Scientist: The binder covers a helical face, a neighbouring strand and nearby loops on its target, a thioredoxin family protein from the FCB group.

The target is: MQTLRTLSLIALAFLFTTSSAFAGTVEVEGEGTPALYVVKVHADWCGSCKALVPILDEVRETMSAEPVLFLTLDVTDADRTGQARLLAAALGIEQHLKTNNKTGLVLIINPSDKTLLETLTKENTADEMVGKIEGHIAETADEDEDMDM

The starting 81-residue minibinder is: GEEDEEEDYYFTEEDEELYLKRVKKFVKENGISEDHAKIAKELFKEIFSLLKNDPKYHKYARGLLFKLEVGDHTFWLPPLQ

A model of the two together, with the target as the first chain:
């Protein structure tokens, strides 16, 4: 039982956050920004959504050390849809919820520009999803290079 | 029911502080990595900013029920009331 205070980390964390006043943006873009969004559009009345559960559980487990944001947008009813829209708005991806009004989809989205990179379904295996997600992470990491080609 | 009820509640700075305290407690108790914790905290800050500042979203402050999955952790933040 670790009532231990984990105290020392407090000071260290603040040391690094002080650089937020710097315009270098070196730490601003990488800190708390996921490498990729993986978004499941779900409803309780959706048969394909059930098939996705074990697939995405395996993907999430395999990629648990990666800074990937896995998100479920639950549109089962009006109340849940409203909360799903709030969550999507916080990520800047609400447009994809409106244009993808079908459930049982997995949307792979670039966090930097909010573009939809790929749509996956229950027809994809977990291994296929992991490979595609890793590939997209590598590709989006290259795109913040503005010049020097 | 009463749909206008959701528009009478405003998310306050005090509400935000209580939710952020819950997020910090959840991170500590579950040993969530620094990378995943930062992702979750930044997302919740954006959500709370929308709840405070965007009239389109004020009505969700009361019945807010989040499940957010980062890594293999699920954050659950039930309403404050």
């Amino acid at each position: 039982m670790q009532t231990l205070r984990t105290l020392s980390l407090i000071a260290l964390a603040f040391l690094f956050t002080t650089s937020s006043a710097f315009a270098g943006t070196v730490e601003v873009e990488g800190e708390g920004t996921p490498a990729l969004y993986v978004v499941k559009v779900h409803a309780d009345w959706c048969g394909s959504c059930k098939a996705l559960v074990p697939i995405l559980d395996e993907v999430r487990e395999t990629m648990s050390a990666e800074p990937v944001l896995f998100l479920t947008l639950d549109v089962t009813d009006a109340d849940r849809t409203g909360q799903a829209r709030l969550l999507a708005a916080a990520l800047g991806i609400e447009q994809h919820l409106k244009t993808n009004n079908k459930t049982g989809l997995v949307l792979i989205i670039n966090p930097s520009d909010k573009t939809l990179l790929e749509t996956l379904t229950k027809e994809n295996t977990a291994d296929e999803m992991v490979g595609k997600i890793e590939g997209h992470i590598a590709e989006t990491a290259d795109e913040d290079e503005d010049m020097d080609m | 029911g009463e749909e206008d009820e959701e528009e009478d509640y405003y998310f306050t700075e005090e509400d935000e502080e209580l939710y952020l305290k819950r997020v910090k407690k959840f991170v500590k108790e579950n040993g969530i990595s620094e990378d995943h914790a930062k992702i979750a905290k930044e997302l919740f800050k954006e959500i709370f900013s929308l709840l405070k500042n965007d009239p389109k979203y004020h009505k969700y402050a009361r019945g807010l029920l989040f499940k957010l999955e980062v890594g293999d952790h699920t954050f659950w933040l039930p309403p404050l009331q």

How do its variants rank?

Colleague: Every structure and outcome here is computed, not measured in an assay. Each mutant is built on and compared with the current lead, initially the starting design.

Scientist: In binder helix 4, Tyr57 touches target Leu86 and Ala89 and hydrogen-bonds to Glu94. With Y57W, would the binder hold more firmly?

Colleague: No, about as firmly, by prediction. Tryptophan adds target Arg85 but loses the Glu94 bond, and two binder backbone bonds to target Gln83 disappear. Gains and losses may cancel.

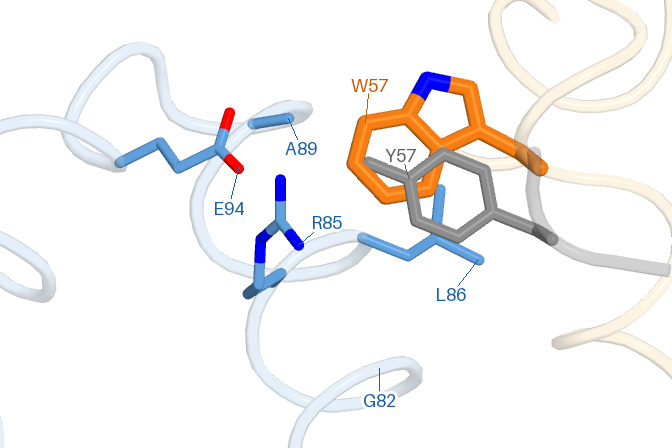
Y57W, old side chain gray and new orange, with target residues including Arg85, Leu86 and Glu94 in blue. Dashes in these pictures mark polar contacts in a single prediction; the text follows the consensus of the predictions, so the two can differ.

Scientist: Tyr60, in the same helix, rests against target Gly82. Does Y60N impair binding?

Colleague: No, predicted binding stays intact. Asparagine only grazes the target, suggesting the ring contributes little here.

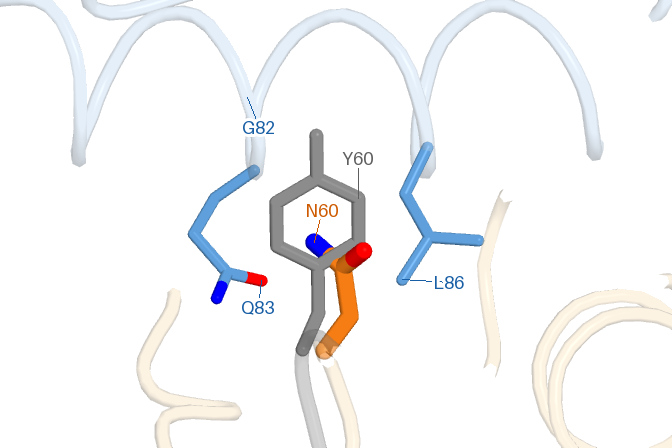
Y60N with target Gly82, Gln83 and Leu86.

Scientist: In binder helix 3, Leu43 meets target Leu69, Leu87 and Leu91. What is expected of L43V?

Colleague: Likely improved binding, and this mutant becomes the current lead. Valine keeps only Leu91, but the binder shifts, bringing its Lys38 against target Gly32 and its Leu68 against target Leu87. A smaller side chain may let neighbours settle.

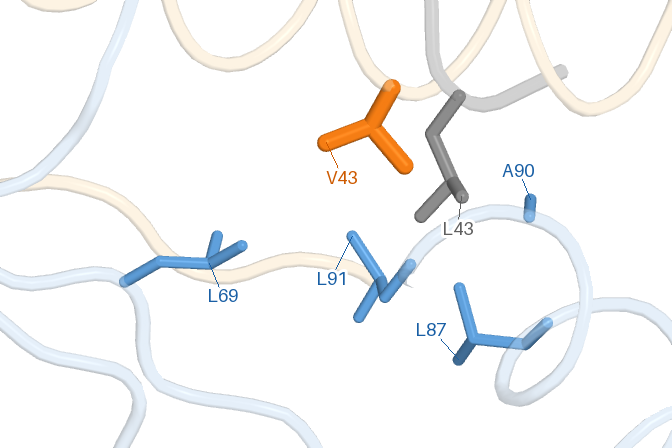
L43V with target Leu69, Leu87 and Leu91.

Scientist: Binder loop residue Leu65 touches target Gln83 and bonds to it through its backbone. Does L65N strengthen the hold?

Colleague: No, modelled binding stays roughly level, so the swap is left behind. Asparagine loses the packing but retains the backbone bond, which may matter more.

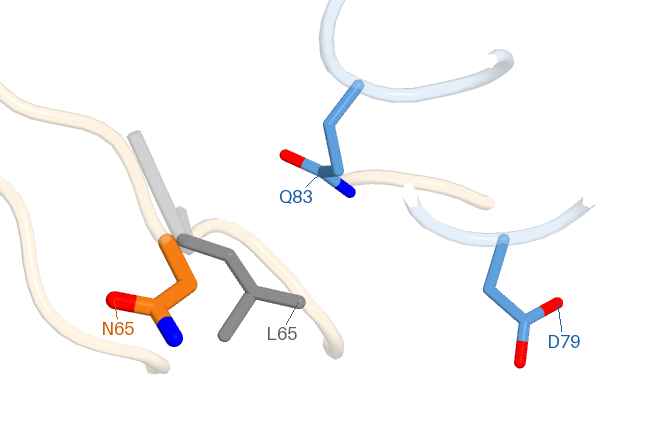
L65N with target Asp79 and Gln83.

Scientist: His36, in binder helix 3, skims the target loop from Ser64 to Pro67. Would H36L hold more firmly?

Colleague: No, less firmly in the prediction. Leucine also skims that loop, while the pose moves and binder Leu65 loses its packing against target Gln83. These small changes don't clearly explain the drop.

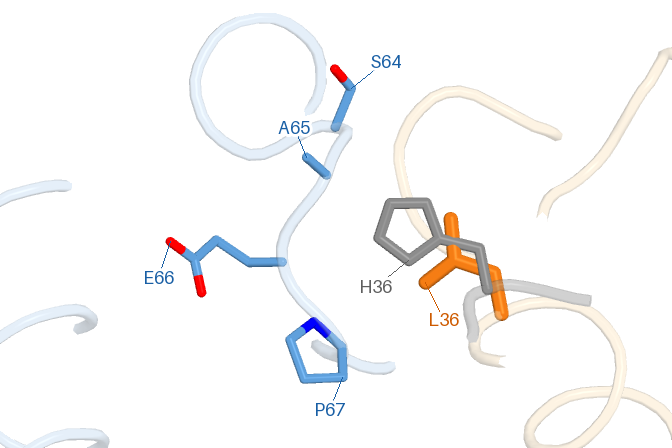
H36L with target Ser64, Glu66 and Pro67.

Scientist: Binder Tyr57 now lies against target Leu86 and Ala89. Does Y57I impair binding?

Colleague: Yes, predicted binding is severely impaired, and the binder cannot be placed reliably. Since tryptophan is tolerated in the starting design, this site may need a broad aromatic face.

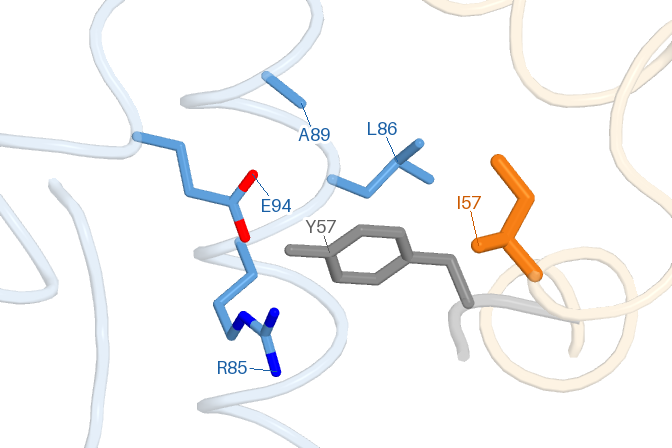
Y57I with target Arg85, Leu86, Ala89 and Glu94.

Scientist: Glu17 and Val23, in binder helix 2, make no lasting target contact. What is the outlook for E17D with V23I?

Colleague: Binding is expected to be comparable, and the lead stands. Neither replacement engages the target, probably why these conservative swaps matter little.

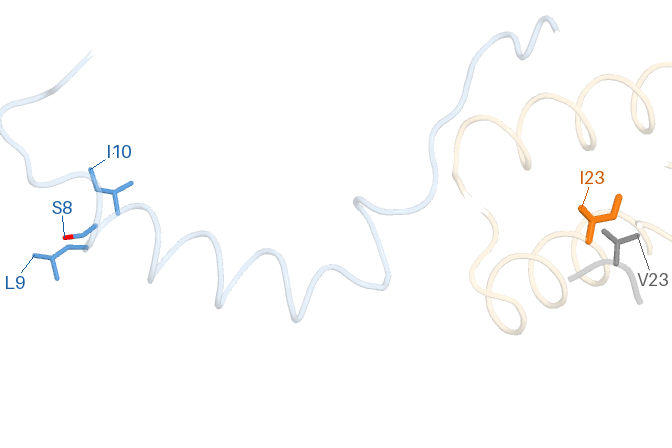
V23I with target Ser8, Leu9 and Ile10.

Scientist: Ile39, in binder helix 3, nestles among target Gly32, Pro34, Pro67 and Leu69. Does I39V strengthen the hold?

Colleague: No, computed binding weakens. Valine keeps only Pro34 and Leu69 as the pose shifts. Isoleucine's extra carbon may help span the two target loops.

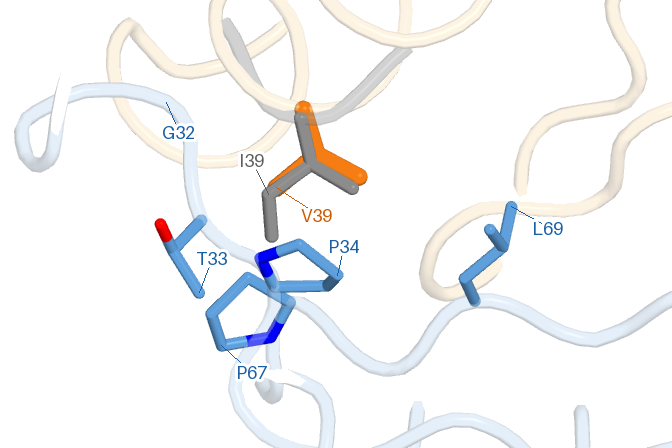
I39V, with the old binder overlaid on the new pose, beside target Gly32, Pro34, Pro67 and Leu69.

Scientist: Consider L20T, K21V, V23S and Y60H. The first three sit in helix 2, off the interface, while Tyr60 touches target Gly82 and Gln83. Would this mutant hold more firmly?

Colleague: No, less firmly, as modelled. His60 keeps only the Gly82 contact. Polar replacements for Leu20 and Val23 might unsettle the binder's fold, but no swap is isolated.

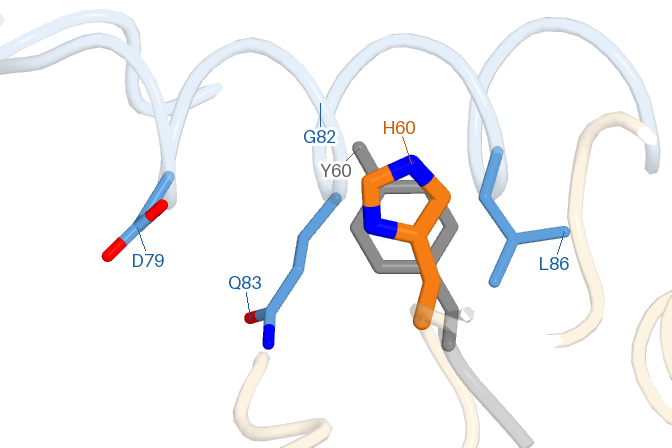
Y60H with target Gly82, Gln83 and Leu86.

Scientist: Do L18Q, K28F, E34Y and E46D together impair binding? The first two sit in helix 2 without steady contacts; in helix 3, Glu34 brushes target Val28 and Glu46 meets target Ala90.

Colleague: Yes, predicted binding suffers. The pose shifts, Tyr34 finds no steady partner, and Asp46 still reaches target Ala90. The contacts leave the cause unclear.

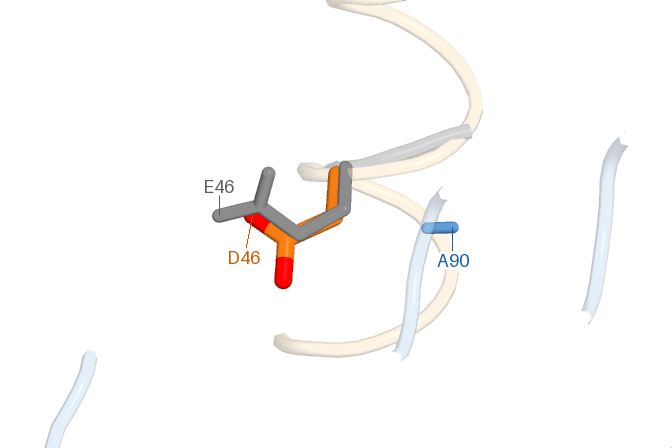
E46D with target Ala90.

Scientist: What is expected of I39V with Q81L? Binder Ile39 spans those two target loops, while the terminal Gln81 has no steady partner.

Colleague: Likely greatly impaired binding. The binder adopts a different pose, with Val39 touching only target Pro34 and Leu81 unengaged. I39V alone is unfavourable, but any added effect of Q81L is unexplained.

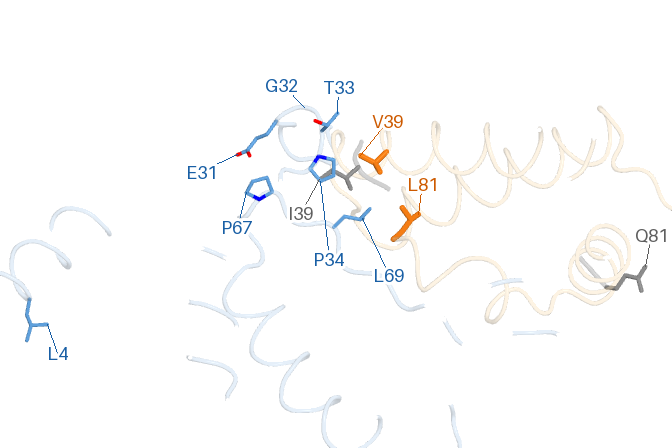
I39V and Q81L with target residues including Gly32, Pro34 and Pro67.

Scientist: In binder helix 3, Lys38 bonds to target Gly30's backbone and touches Gly32. In the binder's strand, Phe66 meets target Gln83 and Leu87. Do K38R and F66I strengthen the hold?

Colleague: Yes, modelled binding strengthens, making this the current lead. Arg38 lies along target Glu31 and Gly32, and Ile66 keeps target Leu87. Arginine may suit that acidic loop, though either swap could be responsible.

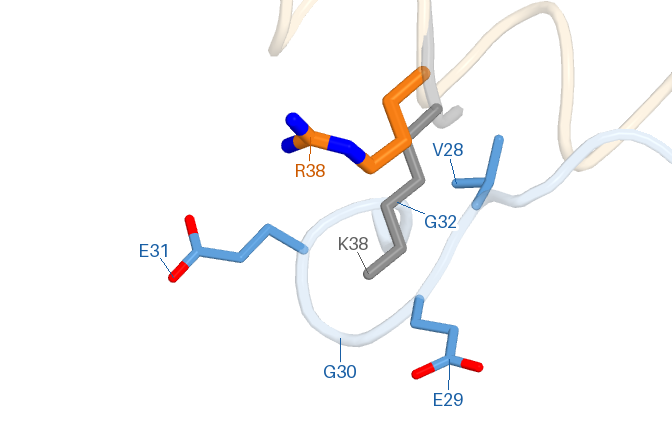
K38R with target Gly30, Glu31 and Gly32.

Scientist: Would D35R, E42I, L65N and L68I hold more firmly? In helix 3, Asp35 lacks steady contact and Glu42 grazes target Val28 and Gly32. Leu65 bonds to target Gln83, and strand residue Leu68 touches target Leu69 and Leu87.

Colleague: Yes, far more firmly by prediction, and all four carry forward. Arg35 reaches target Glu31 and Pro67, while Ile42 and Ile39 settle against target Gly32. Asn65 and Ile68 keep their predecessors' contacts. Fuller coverage of the target loops plausibly helps, but credit belongs to the group.

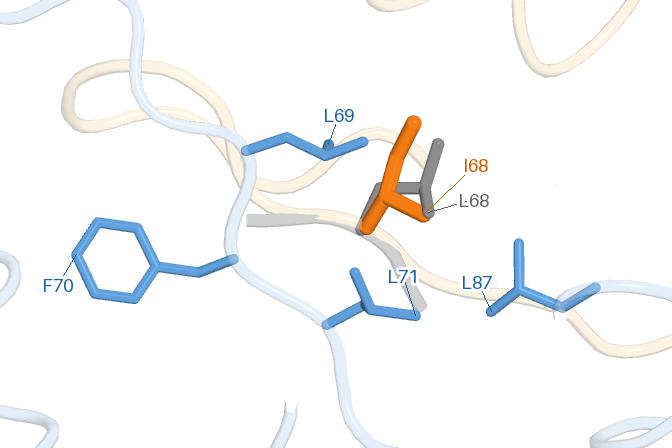
L68I with target Leu69, Phe70 and Leu87.

Scientist: Binder Ile39 now touches target Gly32, Pro34 and Pro67, and binder loop residue Gly63 brushes target Gln83. Do I39A and G63Q impair binding?

Colleague: Yes, computed binding falls sharply. Gln63 gains a backbone bond to target Gln83, but Ala39 scarcely reaches target Gly32. Lost bulk would fit the I39V result, although replacing a flexible glycine may also cost.

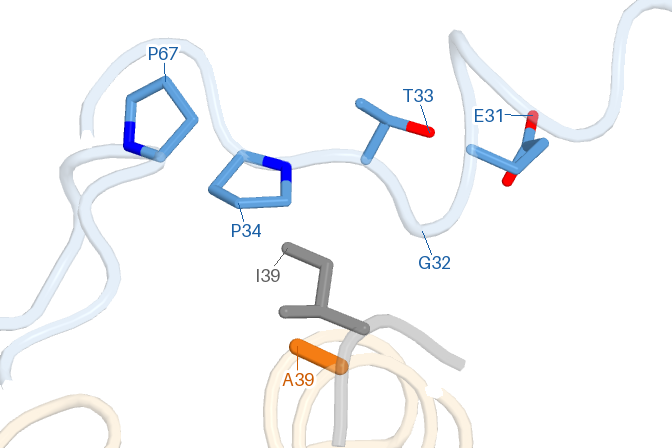
I39A with target Gly32, Pro34 and Pro67.

Scientist: Leu64, in that binder loop, lightly touches target Gln83 and Leu86. What is the forecast for L64Y?

Colleague: Binding is expected to be much worse. Tyr64 gains packing and a backbone bond with target Gln83, but binder Tyr60 and Asn65 lose their bonds to it. The ring may disrupt that network.

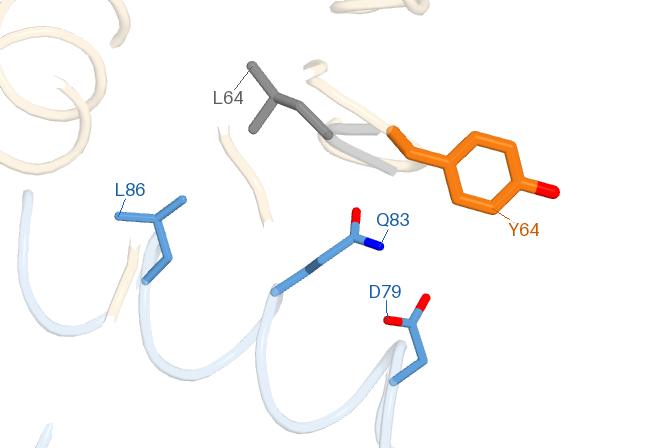
L64Y with target Asp79, Gln83 and Leu86.

Scientist: Do H36T, R38N, V43I and D72T strengthen the hold? His36 touches target Pro67, Arg38 target Glu31 and Gly32, Val43 target Leu91, and loop residue Asp72 target Ser64.

Colleague: No, predicted binding gets far weaker. Ile43 adds target Leu69 and Thr72 keeps its partner, but Thr36 and Asn38 largely let go, and Ile39 loses target Pro67. A looser grip on the loops may explain the combined result.

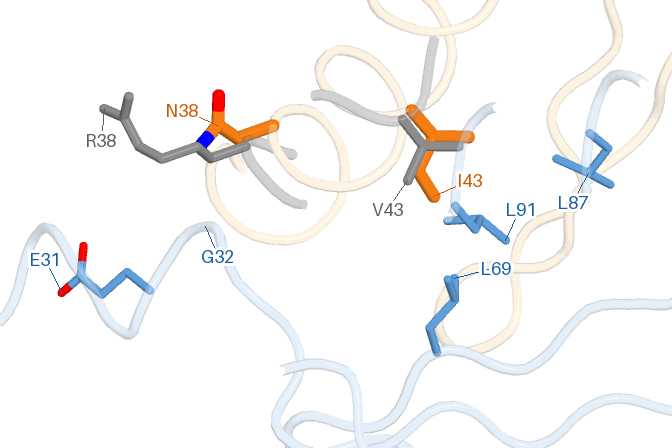
V43I and R38N with target Glu31, Gly32, Leu69 and Leu91.

Scientist: Leu51, in binder helix 3, touches target Leu86. Lys56, in helix 4, forms a salt bridge with target Glu94, near target Lys98. Do L51R and K56T impair binding?

Colleague: Yes, heavily, in the prediction. Arg51 brings a charged side chain against the target's nonpolar Leu86, and Thr56 loses the salt bridge. Either could be costly.

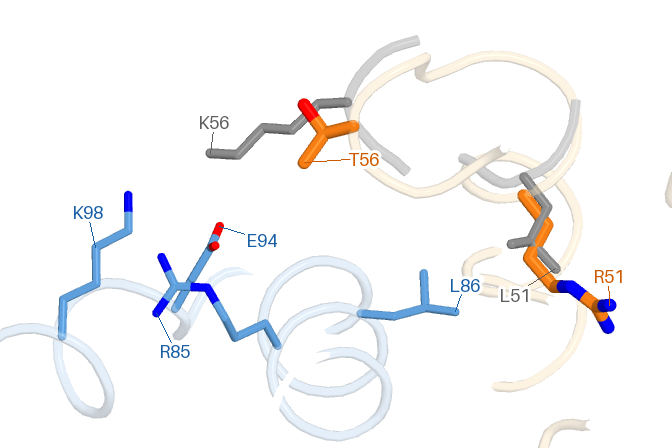
L51R and K56T with target Leu86, Glu94 and Lys98.

Scientist: Which design ranks highest overall?

Colleague: The one carrying D35R, K38R, E42I, L43V, L65N, F66I and L68I. Its interface is confidently modelled, with predicted binding far better than the start.

Its sequence is: GEEDEEEDYYFTEEDEELYLKRVKKFVKENGISERHARIAKIVFKEIFSLLKNDPKYHKYARGLNIKIEVGDHTFWLPPLQ

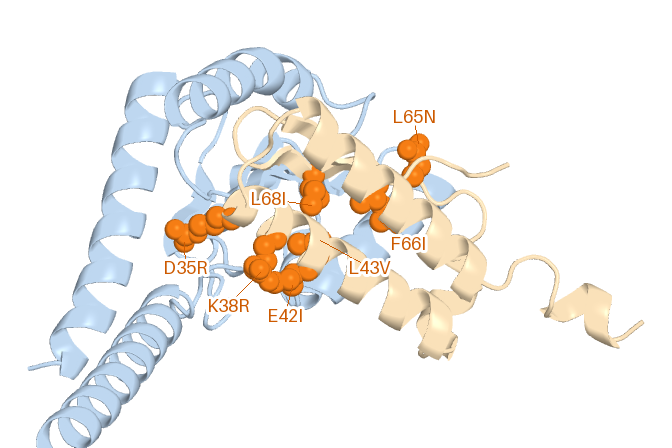
The final complex, target pale blue and binder pale orange, with side chains that differ from the start as orange spheres.

Scientist: What does this target want from a binder?

Colleague: Against the target's glycine- and proline-bearing loops, the predictions favour binder Ile39 and His36, with Arg35, Arg38 and Ile42 supported only in combinations. Over its leucine-rich face, they favour compact Val43 and an aromatic residue at 57, alongside the binder's nonpolar Ile47, Leu50, Leu51, Ile66 and Ile68.

The best model also pairs binder Lys56 with target Glu94, bonds the backbones of binder Tyr60 and Asn65 to target Gln83, and joins binder Glu69 to target Phe70, backbone to backbone. The predictions argue against shrinking position 39, leucine at 36, isoleucine at 57, tyrosine at 64, and combining L51R with K56T.